Our target is a heavy-metal-associated protein from Clostridium.

Target sequence: MREVINVSNIRSQKDVASITKCLGKKEGIIACYVKKENGKVDVVYDNYFISLDEIRELIEDMGYALV

Starting antibody Fv, numbered sequentially along each of VH and VL: VH: EVQLVESGGGLVQPGGSLRLSCAASGFTFSDYNMNWVRQAPGKGLEWVGEIWNKVFGYTTHYAESVKGRFTISRDDSKNSLYLQMNSLKTEDTAVYYCARVVTDDTGNSIDWQGLDPWGQGTTVTVSS VL: DIVMTQTPLSLSVTPGQPASISCKSSQSLVDVNGNTYLNWVLQKPGQSPQRLIYEVSNRSSGVPDRFSGSGSGTDFTLKISRVEAEDVGVYYCMQDDDKYTFGQGTKLEIK

In silico complex, binder last:
Amino acid sequence: MREVINVSNIRSQKDVASITKCLGKKEGIIACYVKKENGKVDVVYDNYFISLDEIRELIEDMGYALV
Amino acid sequence: EVQLVESGGGLVQPGGSLRLSCAASGFTFSDYNMNWVRQAPGKGLEWVGEIWNKVFGYTTHYAESVKGRFTISRDDSKNSLYLQMNSLKTEDTAVYYCARVVTDDTGNSIDWQGLDPWGQGTTVTVSS
Amino acid sequence: DIVMTQTPLSLSVTPGQPASISCKSSQSLVDVNGNTYLNWVLQKPGQSPQRLIYEVSNRSSGVPDRFSGSGSGTDFTLKISRVEAEDVGVYYCMQDDDKYTFGQGTKLEIK
């Protein structure tokens, strides 16, 4: 599965690092690319292990706002 | 004892190339993001660039003044950080420091706490 | 890039008197968790830079309590309550919120 999640408050490369690290730890996340310039979180995941809703919750729980 | 030692500085002509090394000891080098910072004679500190650790995919970022000319790399098996400098200009004349990024990782977030320690520096002189 | 502006650029102080250095950033240094990424770096004569203060007000190990940092958002201050001879050097503010940028430096001298 591949999805793009839009995040409104990515301010710095440190935000990119935090999201990448948090998602990269989770079982089922195959690849994650975060781009500061447009606020896009591009994820490739196995929905047997993790759902899109769970991925969205992880990002929100870190303090980021989804669009 | 946490220690960083730069080497590879010297005299080089404009347009030349030079490779700097930073040897790390006293800590698990592979866990840390690293920086290069320079200081021209009689001037202030200027950030050159960074390389992140394996967890962050070895991502690099550069100051605009060196982008496209300088390349940062690391070899975690040798506890070493490198700066490849190409197309050198007289304004690249400086003491070059490596520095370790301090973090506190609580599992839920990363707290970034500046640069500590700094190496002793290695001098690069770009002159005709 | 985030611009860091220091004032004054030079400071001459009688031993035992206080010193104050101001630093302004071109944008807020506060992250989503409330952490503020403002640091102070000291370079003593003939030495490498050393971390003095991180996250506005936290002293690095071995830094005397006469050094204090304060501020919020974009306006920051380093204070030395009683300047001593070993405090001579150049003080830089540094942001590490987005890449790294330094202020111009403040040279502290003893009168």

Every structure and every change in binding here is a prediction, not a measurement.

## Design 1

With VH p.Ile110Thr, predicted binding remains comparable. Ile110, in CDR-H3, rests against target Lys21. The smaller threonine instead meets target Ala17 and Ser18, and its backbone hydrogen-bonds to Lys14. Other contacts form, but VH Asp105 loses its salt bridge to Lys21, so gains and losses may cancel. The starting Fv remains the parent sequence, our best so far.

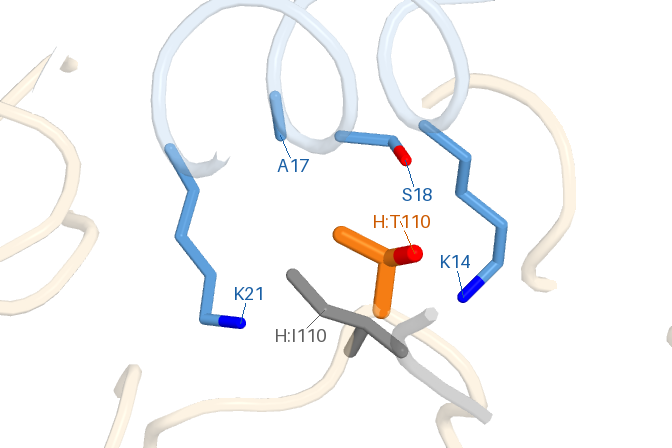
VH p.Ile110Thr, old side chain gray and new orange, with target Lys14, Ala17, Ser18 and Lys21 in blue. In every panel, a dashed line is a polar contact in that particular model; the description keeps to bonds found in a majority of the models.

## Design 2

Against the parent sequence, VH p.Phe56Gly loses on predicted affinity. This CDR-H2 ring covers Ala17 and Lys21 on a target helix. Glycine yields no reliable bound structure, so we can only infer that removing the ring costs useful nonpolar contact.

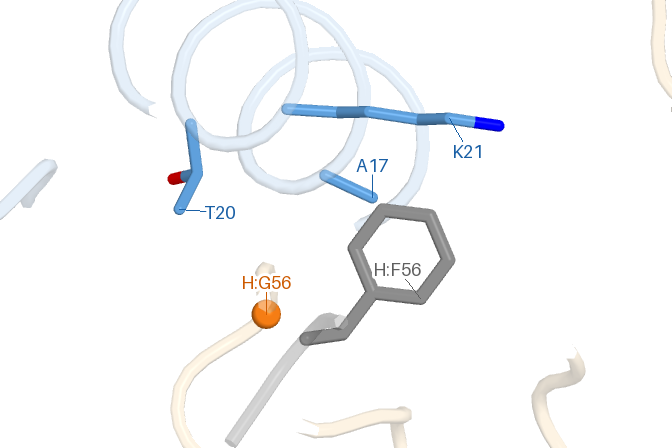
VH p.Phe56Gly beside target Ala17, Thr20 and Lys21.

## Design 3

The model says VH p.Ile110Thr/VL p.Leu29Glu weakens the interface. Beforehand, Ile110 contacts target Lys21, and Leu29, in CDR-L1, just grazes target Arg11. Afterward, the binder's placement is uncertain. Since the threonine alone makes little difference, suspicion falls on the glutamate or the combination.

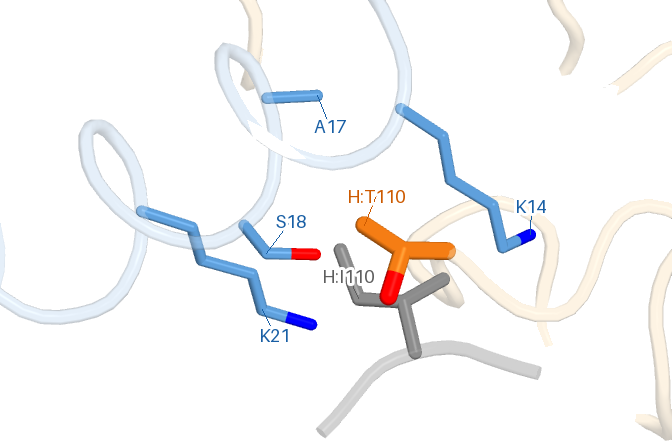
VH p.Ile110Thr with target Lys14, Ala17, Ser18 and Lys21.

## Design 4

By prediction, VL p.Asp97Tyr/p.Lys99Gly may well bind more tightly than the parent sequence. In CDR-L3, position 97 gives up a salt bridge to target Arg11 but keeps its backbone hydrogen bond to Ser12. The tyrosine lies against target Arg11, Ser12 and Asp15 and hydrogen-bonds to Asp15, so a ring with a polar tip seems to suit this patch. Position 99 makes no lasting contact either way, though we cannot separate the two swaps. We carry both forward.

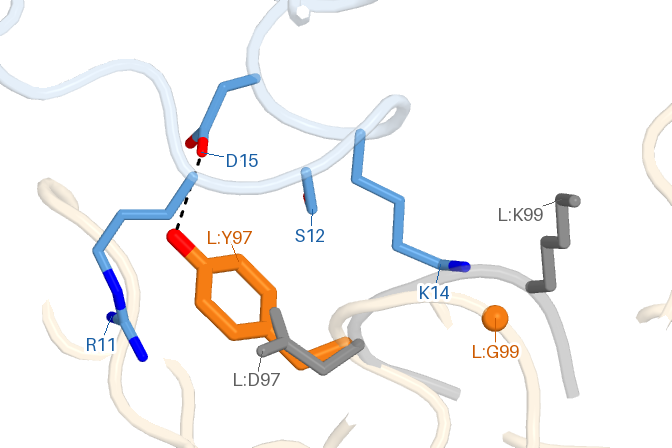
VL p.Asp97Tyr/p.Lys99Gly with target Arg11, Ser12, Lys14 and Asp15.

## Design 5

After VH p.Ser109Ile/VL p.Val32Tyr, predicted binding deteriorates sharply. Ser109, in CDR-H3, has no regular partner, while Val32, in CDR-L1, sits against the target loop at Gly63 and Tyr64. Tyrosine may be too bulky there, but with two swaps and no trustworthy new structure, that is a guess.

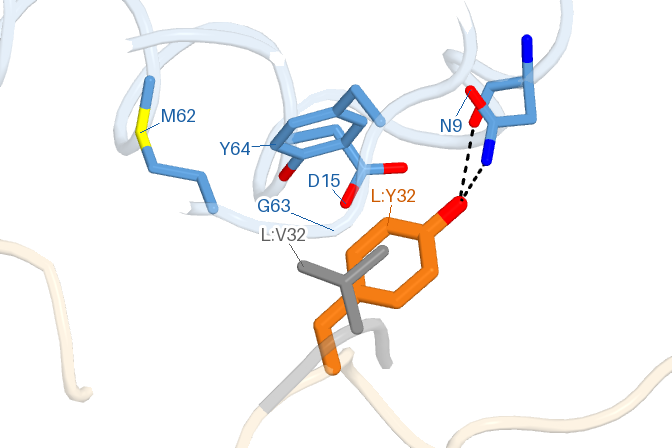
VL p.Val32Tyr with target Asn9, Asp15, Met62, Gly63 and Tyr64.

## Design 6

VH p.Ser109Trp/p.Trp112Phe roughly ties with the parent sequence on predicted affinity. Previously unengaged, position 109 now touches target Ser18 and Met62, and its backbone hydrogen-bonds to Lys21. Phe112 preserves the tryptophan's contact with target Lys14. However, the VH Asp105 salt bridge to Lys21 and some backbone hydrogen bonds disappear, perhaps offsetting the added packing. We keep neither swap.

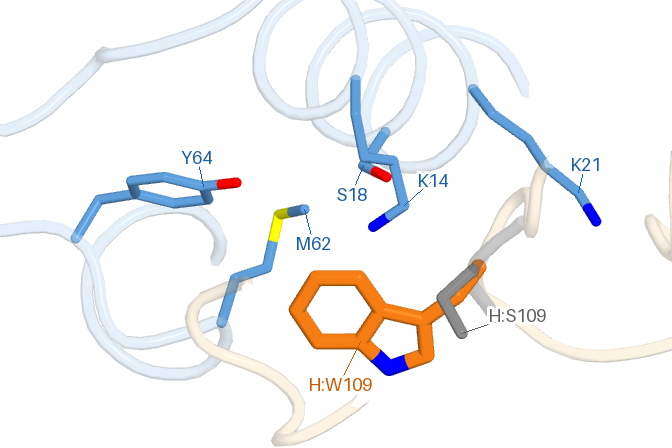
VH p.Ser109Trp with target Lys14, Ser18, Lys21, Met62 and Tyr64.

## Design 7

According to the model, VH p.Trp52Gln/VL p.Ser28Glu weakens the interface. Trp52, in CDR-H2, leans on target Gln13 and Ala17, and the backbone of Ser28, in CDR-L1, hydrogen-bonds to target Arg11. The variant cannot be placed with confidence. Losing the broad ring is a plausible cause, though the glutamate may contribute.

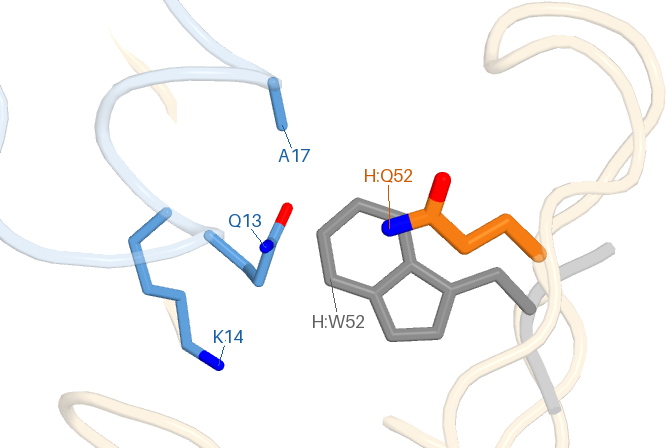
VH p.Trp52Gln beside target Gln13, Lys14 and Ala17.

## Design 8

As modelled, VH p.Trp52Ser/p.Gly107Gln may well bind less tightly than the parent sequence. Serine loses the contacts with target Gln13 and Ala17, while position 107, in CDR-H3, keeps its backbone hydrogen bond to target Lys25. New contacts elsewhere in that loop apparently cannot compensate. Again we suspect the missing tryptophan, without having isolated it.

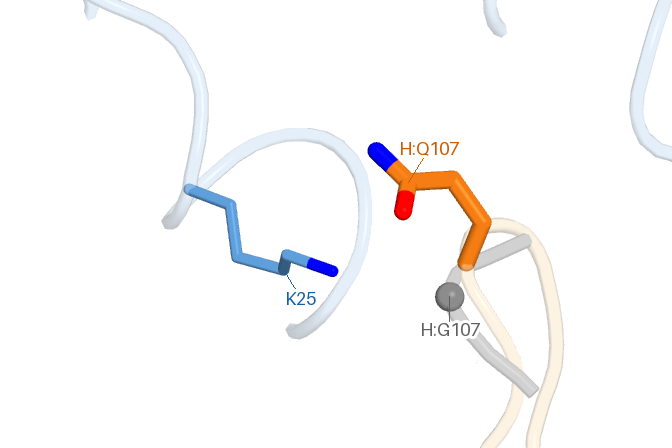
VH p.Gly107Gln near target Lys25, with the old binder overlaid on the new pose.

## Design 9

With VH p.Asn33Asp, predicted binding improves. This CDR-H1 asparagine has no stable target contact, whereas aspartate, similar in size but negative, forms a salt bridge with target Lys21. The binder shifts: VH Trp52 leaves target Gln13 and picks up Thr20 and Lys21. The new charge pair probably anchors this arrangement, and the swap joins the parent sequence.

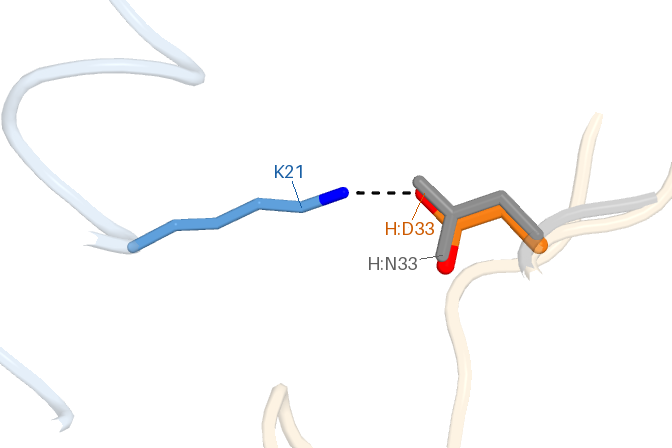
VH p.Asn33Asp near target Lys21, with the old binder overlaid on the new pose.

## Design 10

Against the parent sequence, VH p.Thr103Tyr/VL p.Asp96Ile wins on predicted affinity. In CDR-H3, tyrosine reaches target Lys21, which threonine does not. In CDR-L3, position 96 goes from brushing target Lys14 to hydrogen-bonding it through the binder's backbone. VH Trp112 also gains contact with Lys21 and a hydrogen bond to target Ser18, although VL Asp31 loses its salt bridge to Lys14. Rings along the hydrocarbon stem of Lys21 may help, but either swap could be responsible. We keep both.

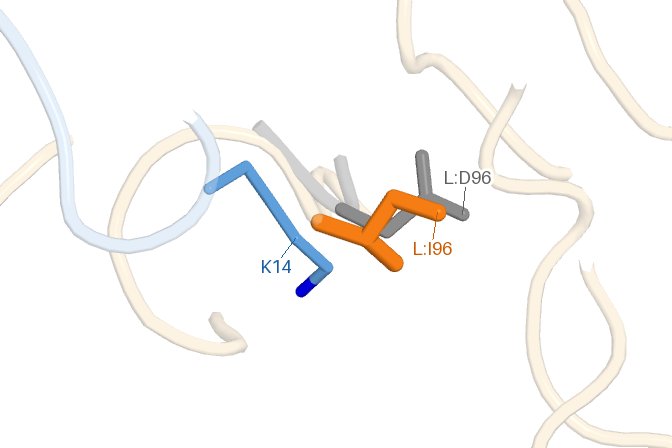
VL p.Asp96Ile beside target Lys14.

## Design 11

The model says VH p.Val55Ile leaves the interface about as strong as before. Neither residue at this CDR-H2 position consistently touches the target, so the extra carbon presumably has little to do. The parent sequence stands.

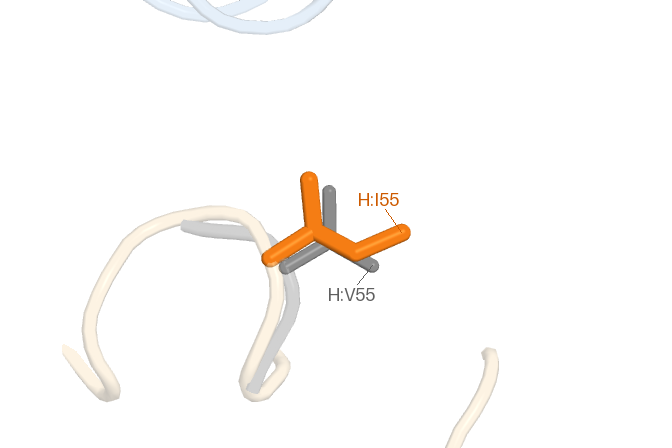
VH p.Val55Ile, with no target residue close enough to draw.

## Design 12

Taken alone, VH p.Tyr103Arg is expected to bind far less tightly than the parent sequence. Arginine loses the tyrosine's contact with target Lys21. The binder shifts, and that lysine also parts from VH Asp33 and Trp52. We can infer that removing the ring hurts, and that a positive charge near the lysine may add repulsion.

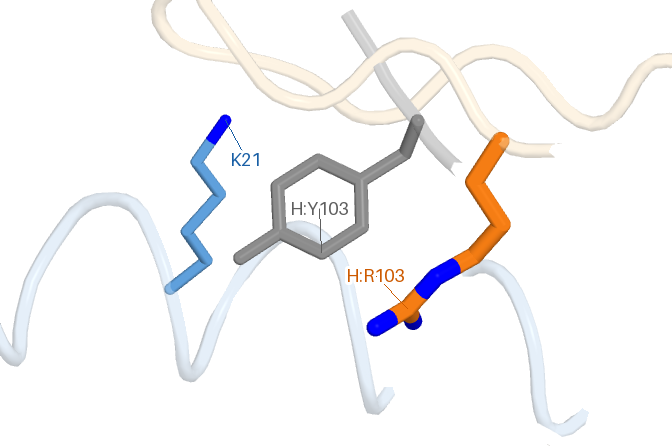
VH p.Tyr103Arg with target Lys21.

## Design 13

After VH p.Tyr103Val/VL p.Asp98Glu, predicted binding deteriorates. In CDR-L3, glutamate reproduces the aspartate's target contacts: packing with Ser12, a hydrogen bond to the Gln13 backbone and a salt bridge with Lys36. Valine, however, falls short of target Lys21, and VH Trp112 loses both that lysine and its hydrogen bond to Ser18. Position 103 looks the likelier cause.

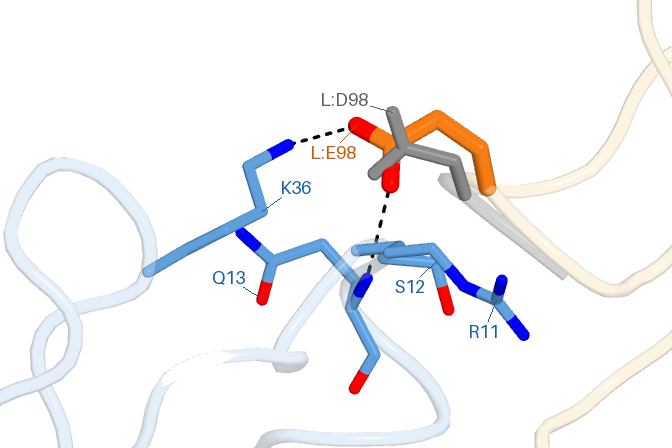
VL p.Asp98Glu with target Arg11, Ser12, Gln13 and Lys36.

## Design 14

VH p.Asp105Gly/p.Ile110Val loses heavily to the parent sequence on predicted affinity. Asp105 by now forms a salt bridge with target Lys25, where glycine offers only a backbone hydrogen bond. Ile110 covers target Lys21 and Cys22, while the shorter valine touches Ser18 instead. Lost charge and lost reach may both matter.

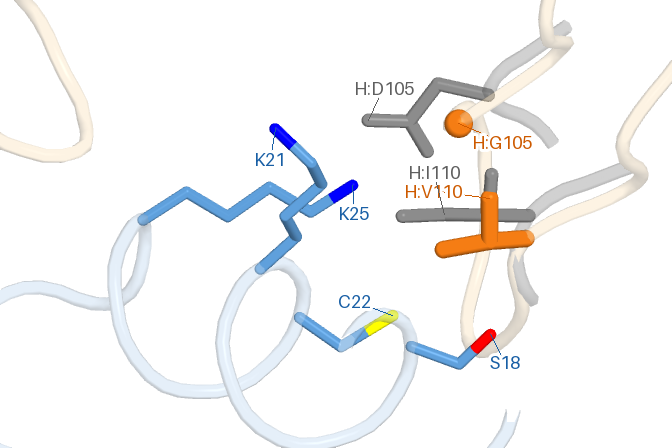
VH p.Asp105Gly/p.Ile110Val with target Ser18, Lys21, Cys22 and Lys25.

## Design 15

The model says VH p.Tyr103Pro/VL p.Thr36Asn greatly weakens the interface. Position 36, in CDR-L1, holds no contact before or after. Proline gives up target Lys21, and two other CDR-H3 links break: VH Asp105's salt bridge to target Lys25 and VH Trp112's hydrogen bond to Ser18. Besides removing the aromatic ring, proline may distort the loop, though we cannot clear the VL swap.

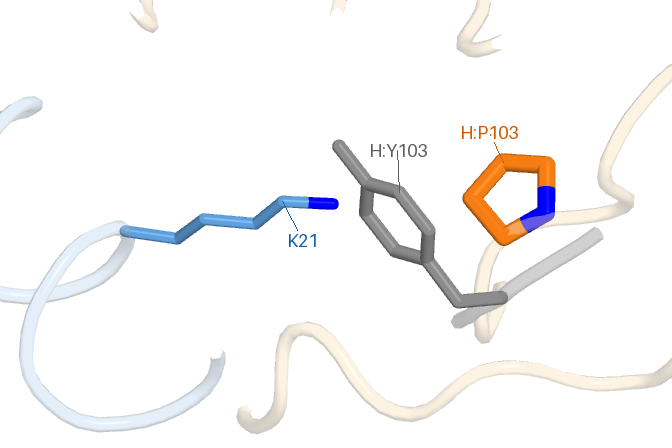
VH p.Tyr103Pro with target Lys21.

## What this target wants

Our best overall is design 10, predicted to bind far better than the start. It carries VH p.Asn33Asp/p.Thr103Tyr and VL p.Asp96Ile/p.Asp97Tyr/p.Lys99Gly.

Final sequence: VH: EVQLVESGGGLVQPGGSLRLSCAASGFTFSDYDMNWVRQAPGKGLEWVGEIWNKVFGYTTHYAESVKGRFTISRDDSKNSLYLQMNSLKTEDTAVYYCARVVYDDTGNSIDWQGLDPWGQGTTVTVSS VL: DIVMTQTPLSLSVTPGQPASISCKSSQSLVDVNGNTYLNWVLQKPGQSPQRLIYEVSNRSSGVPDRFSGSGSGTDFTLKISRVEAEDVGVYYCMQIYDGYTFGQGTKLEIK

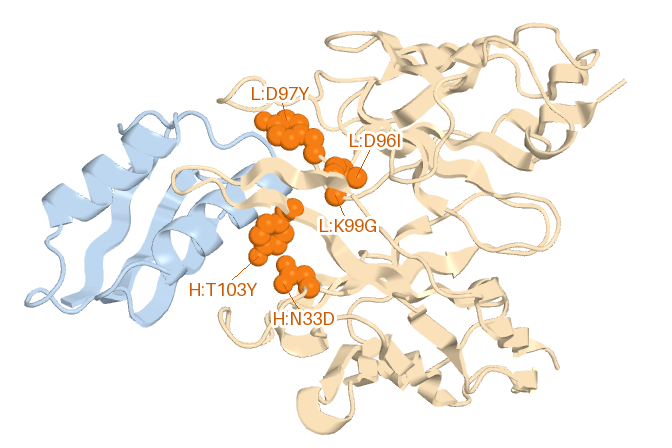
The final complex, target pale blue and binder pale orange, with side chains that differ from the start as orange spheres.

So what do the predictions favor? First, surround target Lys21 with an acid at VH 33, aromatic rings at VH 52, 56, 103 and 112, and isoleucine at VH 110. Lysine has a charged tip on a nonpolar stem, and this arrangement serves both. Next, pair the outlying target lysines with acids: VH 105 for Lys25 and VL 98 for Lys36. Then hold target Ser12 through Asp15 with CDR-L3, using tyrosine at VL 97 and hydrogen bonds to Lys14 from VL Tyr100 and the VL Ile96 backbone.

The predictions argue against removing the ring at VH 56 or putting arginine at VH 103. Less directly, through paired swaps, they disfavor valine or proline at VH 103, smaller polar residues at VH 52, glutamate at VL 29, trimming VH 105 and 110 together, and possibly extra bulk at VL 32.